# Editing a minibinder against a DNA mismatch repair protein

The target is a DNA mismatch repair protein from Microbacteriaceae, or possibly one domain of it.

Target sequence: MTDTPFLAPLRAALPEVASVRGLALVPVKDGLWRVTGRSGAVLGHIERKLDDRGESFAARRLLPATRTLDLGTFWQLADAADCFR

Starting binder: SEYKKILNEMIEIIKKIASNDKDPEEIEQMNELINYIEKIIKNGDFTLDNAKDIQEGAQDTLDLVAEDMPGFGKDFERLLKLAQELVKLAAQ

Structure prediction before any mutation:
Amino acid sequence: MTDTPFLAPLRAALPEVASVRGLALVPVKDGLWRVTGRSGAVLGHIERKLDDRGESFAARRLLPATRTLDLGTFWQLADAADCFR
Amino acid sequence: SEYKKILNEMIEIIKKIASNDKDPEEIEQMNELINYIEKIIKNGDFTLDNAKDIQEGAQDTLDLVAEDMPGFGKDFERLLKLAQELVKLAAQ
Repeated sequence: MTDTPFLAPLRAALPEVASVRGLALVPVKDGLWRVTGRSGAVLGHIERKLDDRGESFAARRLLPATRTLDLGTFWQLADAADCFR
Repeated sequence: SEYKKILNEMIEIIKKIASNDKDPEEIEQMNELINYIEKIIKNGDFTLDNAKDIQEGAQDTLDLVAEDMPGFGKDFERLLKLAQELVKLAAQ
């Protein structure tokens, strides 16, 4: 634990990158993923939500000037990811 | 150098965002990124790996902060463009 880069310890505590529907889902924090395409382009984010009806996954497309477009909320992570294909 | 100019502009953007943020965890993350970039400048450690680490840190900052600060969308966009330029320079 000597000279650690600024974010390396935080990333080490997160799950591994997952491949879903040909996309890479990069965990950023618990319940938040960055969605990247095959070229490495950042397409948007998926956020896990938990409420009285249970767990769901909200997909948001990243637009210019860091704006977002809601793509919908889904019962399965893979279905949320599918919105970015 | 061009590399240092990019790094200094990135620091100024991150400082601007951090000075307007109220979330202490977000501010701490942004300060850690600033500190990392400042170390790179001081040591002259302009490697491709370090440029990629800076790029990932800038992207992490956007992922975690930009939605909470919608008035800074163009600042985040510029930050990521600078990070891309940094990686391109380091790869030459």

Every structure here is computed, and every binding outcome is inferred from those models rather than measured.

## 1. Positions 64, 66 and 73

With tyrosine in place of Leu64, asparagine in place of Ala66 and methionine in place of Gly73, the binder is predicted to bind far worse. Originally, Leu64 rests against target Val28 and Lys29, Ala66 grazes target Thr66, and the Gly73 backbone hydrogen-bonds to that threonine. The candidate cannot be placed reliably, perhaps because larger side chains crowd these spots. The starting design remains the template, the best design so far and the base for new edits.

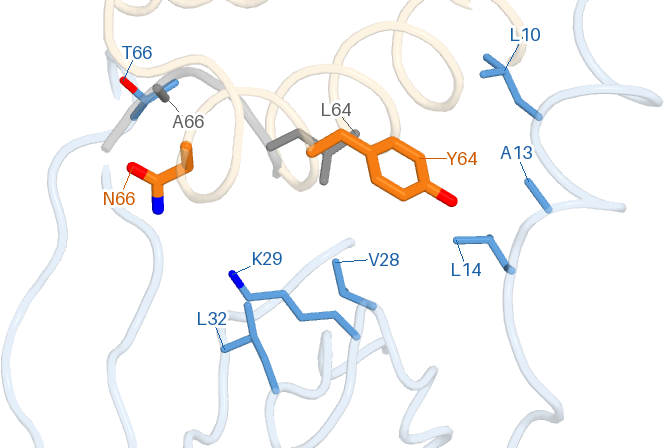
Tyrosine in place of Leu64 and asparagine in place of Ala66, with old side chains gray, new ones orange, and target residues including Val28, Lys29 and Thr66 blue. In every panel, a dashed line is a polar contact in that particular model; only those that persist from model to model count as bonds in the text.

## 2. Positions 56, 74 and 76

Tryptophan in place of Glu56, arginine in place of Lys74 and tyrosine in place of Phe76 give a candidate predicted to bind far worse. In the template, Glu56 forms salt bridges with target Arg11 and Arg34, which an uncharged tryptophan cannot do. That is a plausible cause, though there is no dependable model of the new complex to check it against.

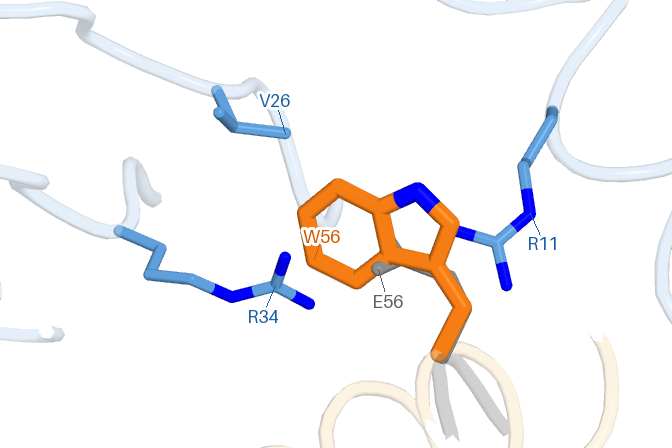
Tryptophan in place of Glu56, overlaid on the template's pose near target Arg11 and Arg34.

## 3. Positions 29, 67 and 74

This candidate carries phenylalanine in place of Gln29, proline in place of Glu67 and alanine in place of Lys74, and is predicted to bind worse. Phe29 keeps the contact with target Leu7 and adds target Phe6, but Pro67 gives up a salt bridge to target Arg60. Proline also tends to disrupt helices, so the costs at position 67 may outweigh the added packing.

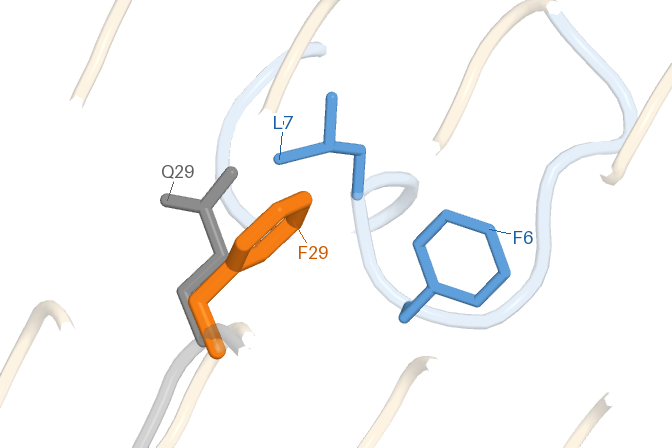
Phenylalanine in place of Gln29, beside target Phe6 and Leu7.

## 4. Positions 53 and 63

With methionine in place of both Asp53 and Asp63, the design is predicted to bind far worse. Asp53 only brushes target Phe6, whereas Asp63 lies against target Val28, pairs with target Arg34 and hydrogen-bonds to target His45. Methionine cannot reproduce those polar links, which may be why no convincing complex emerges.

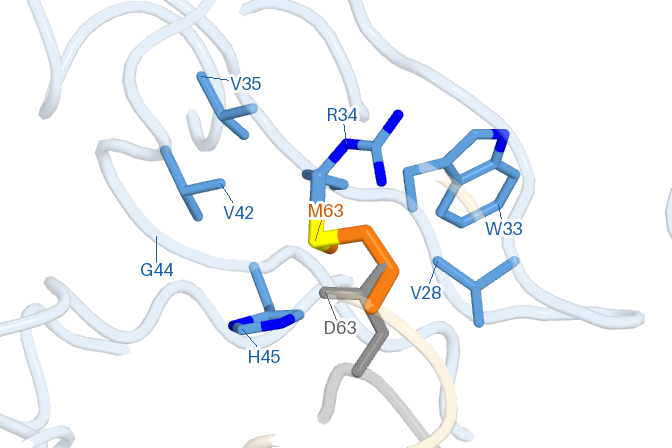
Methionine in place of Asp63, among target Val28, Arg34 and His45.

## 5. Positions 53, 60 and 64

A candidate combining isoleucine in place of Asp53, glutamate in place of Asp60 and phenylalanine in place of Leu64 is predicted to bind far worse. Its position on the target is uncertain. The template's Asp60 bridges target Arg11 and Arg34, and glutamate keeps the charge but carries it farther out. That extra length, or a bulky ring at position 64, could spoil the fit.

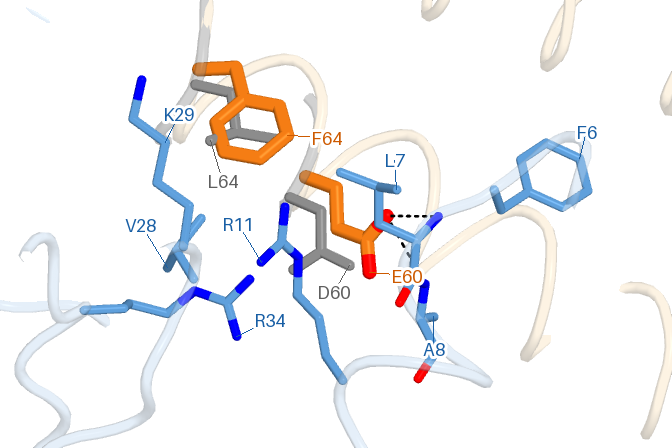
Glutamate in place of Asp60 and phenylalanine in place of Leu64, with target Arg11, Val28, Lys29 and Arg34.

## 6. Positions 49 and 53

With glutamate in place of both Asp49 and Asp53, the binder is predicted to bind better. Both sit in its third helix. Where Asp53 only skimmed target Phe6, the longer Glu53 settles against target Leu7, and binder Glu56 now meets that leucine too. Position 49 has no lasting target contact before or after, so Glu53 seems the likelier contributor, although neither edit is tested alone. This candidate becomes the template.

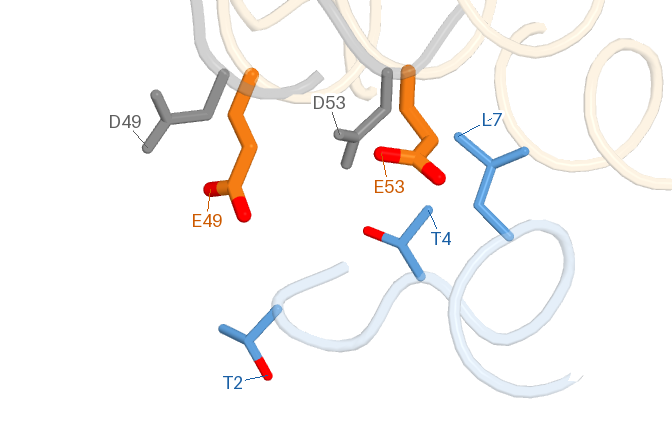
Glutamate in place of Asp53 and Asp49, shown with target Thr2, Thr4 and Leu7.

## 7. Positions 63, 64 and 67

Asparagine in place of Asp63, methionine in place of Leu64 and aspartate in place of Glu67 yield a design predicted to bind far worse than the new template. No reliable arrangement is found. The edits look mild, but asparagine removes the charge that pairs with target Arg34, and aspartate shortens the reach toward target Arg60. Either could matter, as could the change beside target Val28 and Lys29.

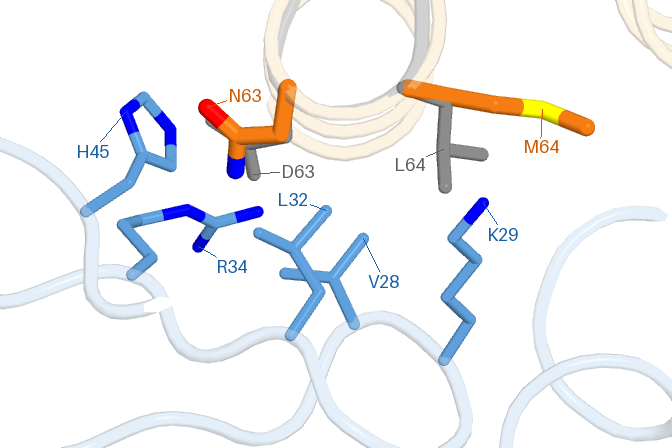
Asparagine in place of Asp63 and methionine in place of Leu64, overlaid on the template's pose near target Val28, Lys29, Arg34 and His45.

## 8. Positions 74 and 77

Given valine in place of Lys74 and tyrosine in place of Glu77, the binder is predicted to bind far worse. In the template's fourth helix, Glu77 leans on target Ala65 and hydrogen-bonds to its backbone, while Lys74 hardly reaches it. The candidate has no clear docking position. Tyrosine may not fit that hydrogen bond's geometry, and valine is generally a poor helix former.

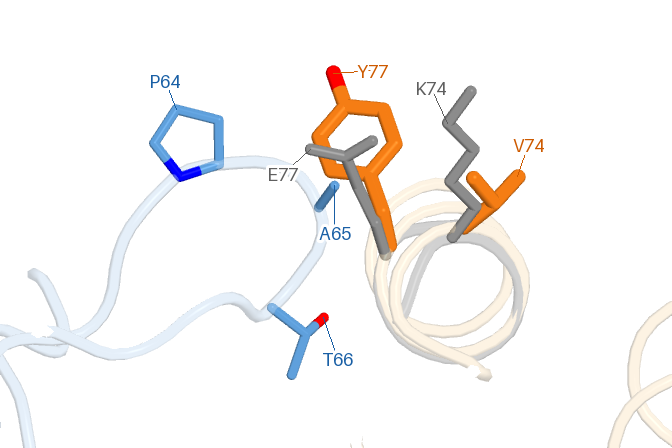
Tyrosine in place of Glu77 and valine in place of Lys74, overlaid on the template's pose by target Pro64, Ala65 and Thr66.

## 9. Positions 33 and 67

This candidate has arginine in place of Leu33 and serine in place of Glu67, and is predicted to bind far worse. It trades a hydrophobic partner of target Phe6 for a charged one and removes the acid paired with target Arg60. Both changes could hurt, but the modelled complex is too uncertain to show how.

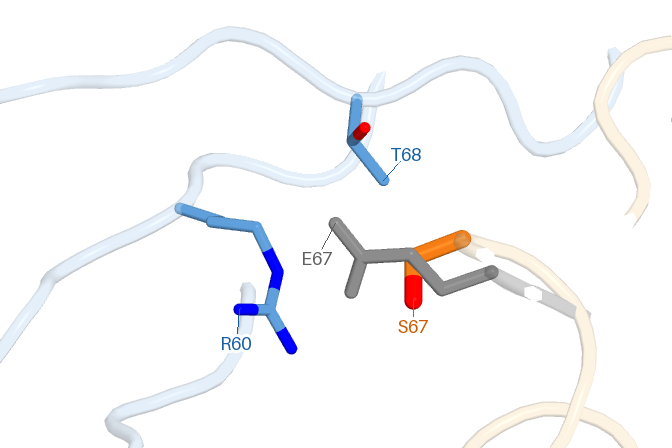
Serine in place of Glu67, near target Arg60 and Thr68.

## 10. Positions 60, 74 and 77

Glutamate in place of Asp60, methionine in place of Lys74 and tyrosine in place of Glu77 make a binder that is predicted to bind far worse. The edits affect the partners of target Arg11, Arg34 and Ala65, and no trustworthy complex results. Glu60 and Tyr77 each appeared in an earlier setback, which casts suspicion on both without isolating either.

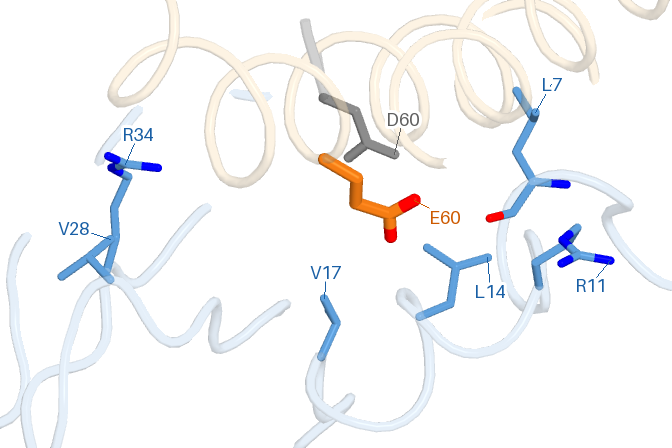
Glutamate in place of Asp60, with target Leu7, Arg11, Val28 and Arg34.

## 11. Positions 32 and 53

With arginine in place of Glu32 and lysine in place of Glu53, the candidate is predicted to bind worse. Arg32 still touches target Phe6, but Lys53 loses its hold on target Leu7, as does binder Glu56. The packing gained in candidate 6 is thus undone, suggesting that position 53 tolerates charge reversal less well than position 32.

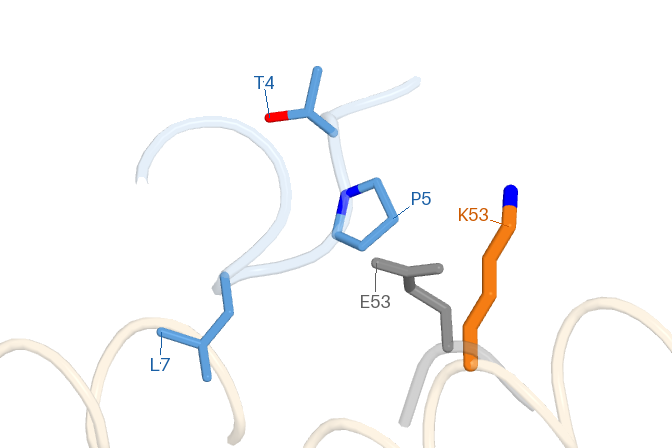
Lysine in place of Glu53, near target Thr4, Pro5 and Leu7.

## 12. Positions 56, 62 and 77

A binder with methionine in place of Glu56, alanine in place of Leu62 and lysine in place of Glu77 is predicted to bind far worse. The edits remove an acid facing target Arg11 and Arg34, shrink a side chain resting on target Thr66, and replace the hydrogen-bond partner of target Ala65. With no credible placement to inspect, their effects cannot be separated.

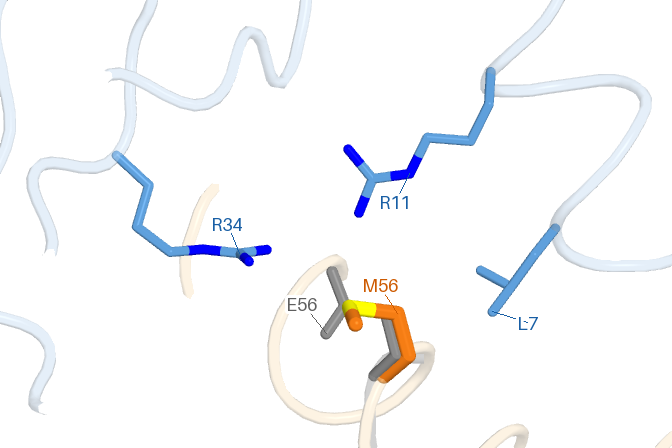
Methionine in place of Glu56, overlaid on the template's pose beside target Leu7, Arg11 and Arg34.

## 13. Positions 60, 61 and 85

Methionine in place of Asp60, leucine in place of Thr61 and lysine in place of Glu85 give a candidate predicted to bind better. Position 60 surrenders its salt bridges to target Arg11 and Arg34 and instead nestles against target Leu10 and Val28. Binder Glu53 takes over from Glu56 in pairing with target Arg11, while binder Leu64 loses touch with target Val28.

A flexible, nonpolar side chain may exploit a hydrophobic patch that suits neither aspartate nor glutamate. Positions 61 and 85 make no persistent target contact, but could contribute through the binder's fold. All three edits enter the template.

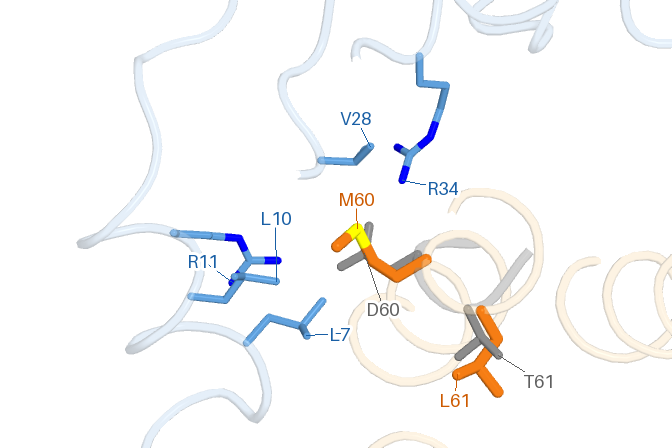
Methionine in place of Asp60 and leucine in place of Thr61, with target Leu10, Arg11, Val28 and Arg34.

## 14. Positions 32, 36 and 76

Carrying tryptophan in place of Glu32, threonine in place of Tyr36 and tyrosine in place of Phe76, the design is predicted to bind far worse than the updated template. Positions 32 and 36 still meet target Phe6, Trp32 adds target Pro9, and Tyr76 stays on target Thr66. The damage may lie elsewhere: binder Glu53 slips off target Pro5, and binder Glu53 and Glu77 lose hydrogen bonds to the target backbone at Phe6 and Ala65, respectively.

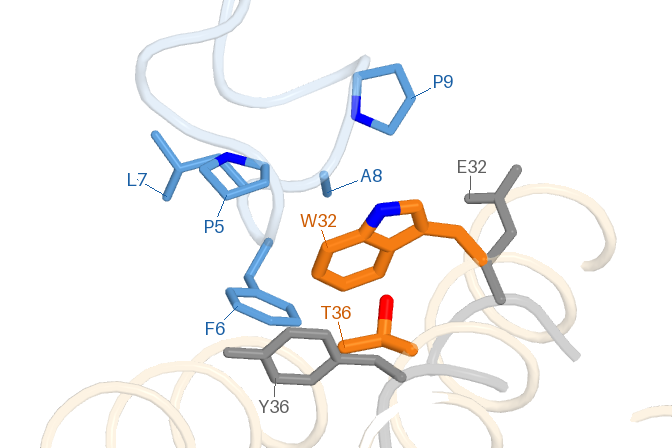
Tryptophan in place of Glu32 and threonine in place of Tyr36, around target Pro5, Phe6 and Pro9.

## 15. Positions 32, 33 and 53

With phenylalanine in place of both Glu32 and Leu33, and glutamine in place of Glu53, the candidate is predicted to bind far worse. The template's Glu53 hydrogen-bonds to the backbone of target Phe6 and Leu7 and pairs with target Arg11. Now the binder shifts: Gln53 merely grazes target Leu62, Phe32 lands on target Arg67, and Met60 leaves target Leu10. The lost charge or the added bulk near target Phe6 could be responsible.

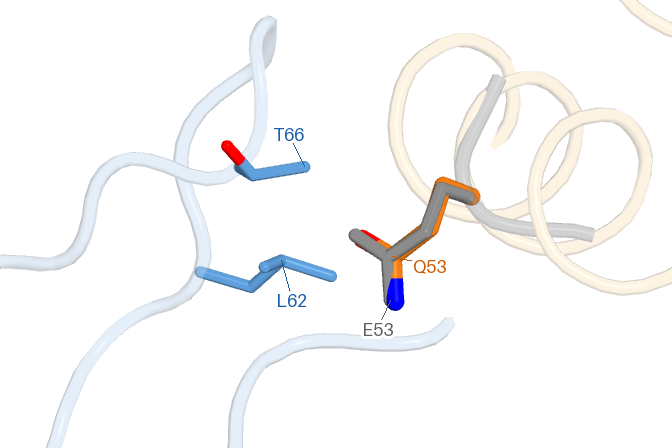
Glutamine in place of Glu53, with the old binder overlaid on the new pose near target Leu62 and Thr66.

## 16. Positions 45, 64 and 76

Lysine in place of Asp45, valine in place of Leu64 and tyrosine in place of Phe76 produce a design predicted to bind far worse. The contacts do not explain this. Val64 still meets target Lys29, Tyr76 still meets target Thr66, and position 45, in a loop, has no stable partner on the target. Tyr76 also featured in candidates 2 and 14, but never alone.

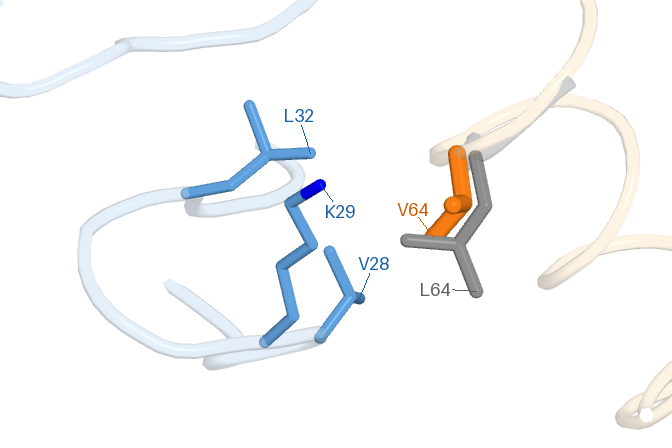
Valine in place of Leu64, beside target Val28, Lys29 and Leu32.

## 17. Positions 45 and 53

This candidate takes valine in place of Asp45 and isoleucine in place of Glu53, and is predicted to bind far worse. Isoleucine's side chain can neither hydrogen-bond to the target backbone nor pair with target Arg11, and it only skims target Leu7. Binder Tyr36 and Met60 also lose target Phe6 and Val28, respectively, though Leu64 regains the valine. Since position 45 stays out of the interface, losing Glu53 is the likelier cause.

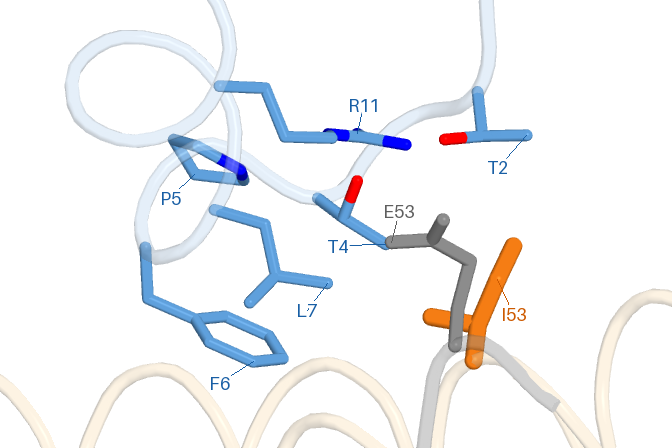
Isoleucine in place of Glu53, with target Pro5, Phe6, Leu7 and Arg11.

## 18. Positions 63 and 77

With asparagine in place of Asp63 and methionine in place of Glu77, the binder is predicted to bind far worse. It finds no well-defined position on the target. Asparagine cannot keep the salt bridge to target Arg34, and methionine is a poor hydrogen-bond partner for target Ala65, so either loss may contribute.

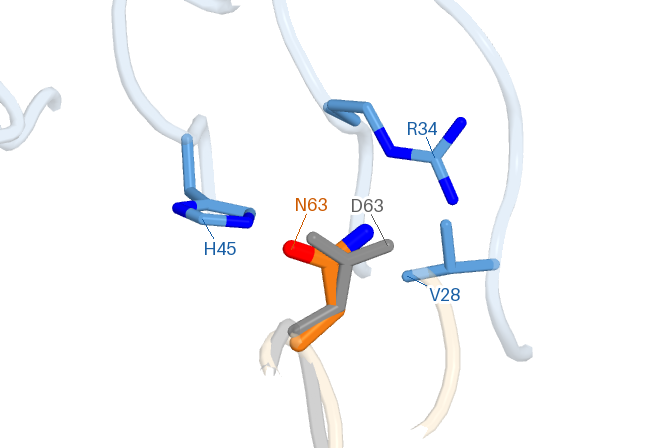
Asparagine in place of Asp63, overlaid on the template's pose among target Val28, Arg34 and His45.

## What this target wants

The best design is candidate 13, which is predicted to bind far better than the start and has a confidently modelled interface. It carries glutamate in place of Asp49 and Asp53, methionine in place of Asp60, leucine in place of Thr61 and lysine in place of Glu85.

Final binder: SEYKKILNEMIEIIKKIASNDKDPEEIEQMNELINYIEKIIKNGDFTLENAKEIQEGAQMLLDLVAEDMPGFGKDFERLLKLAQKLVKLAAQ

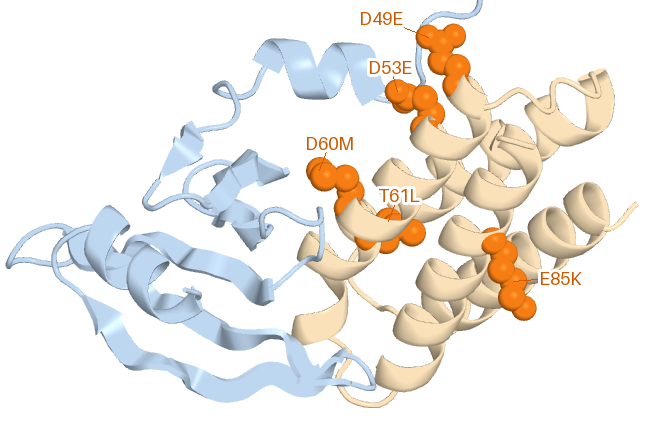
The whole final complex, with the target pale blue, the binder pale orange and the side chains that differ from the start as orange spheres.

The predictions favor a third helix with acids flanking a hydrophobic residue. Binder Glu53 engages the target's Arg11 and its backbone at Phe6 and Leu7. Binder Glu56 and Asp63 pair with target Arg34, and Asp63 also hydrogen-bonds to target His45. Between them, Met60 covers target Leu10 and Val28.

On one flank, the models favor binder Glu32, Leu33 and Tyr36 around target Phe6. On the other, they favor the nonpolar binder Leu62 and Phe76 against target Thr66, with hydrogen bonds from the Gly73 backbone to that threonine and from Glu77 to target Ala65.

Because edits always came in groups, the cautions are inferences. The predictions argue against removing the acids at binder positions 53, 56, 63 and 77, against replacing Leu33 or Leu64, and against glutamate at 60 or tyrosine at 76. They do allow a salt bridge to be traded for hydrophobic packing at position 60, where neighboring acids still serve the target's arginines.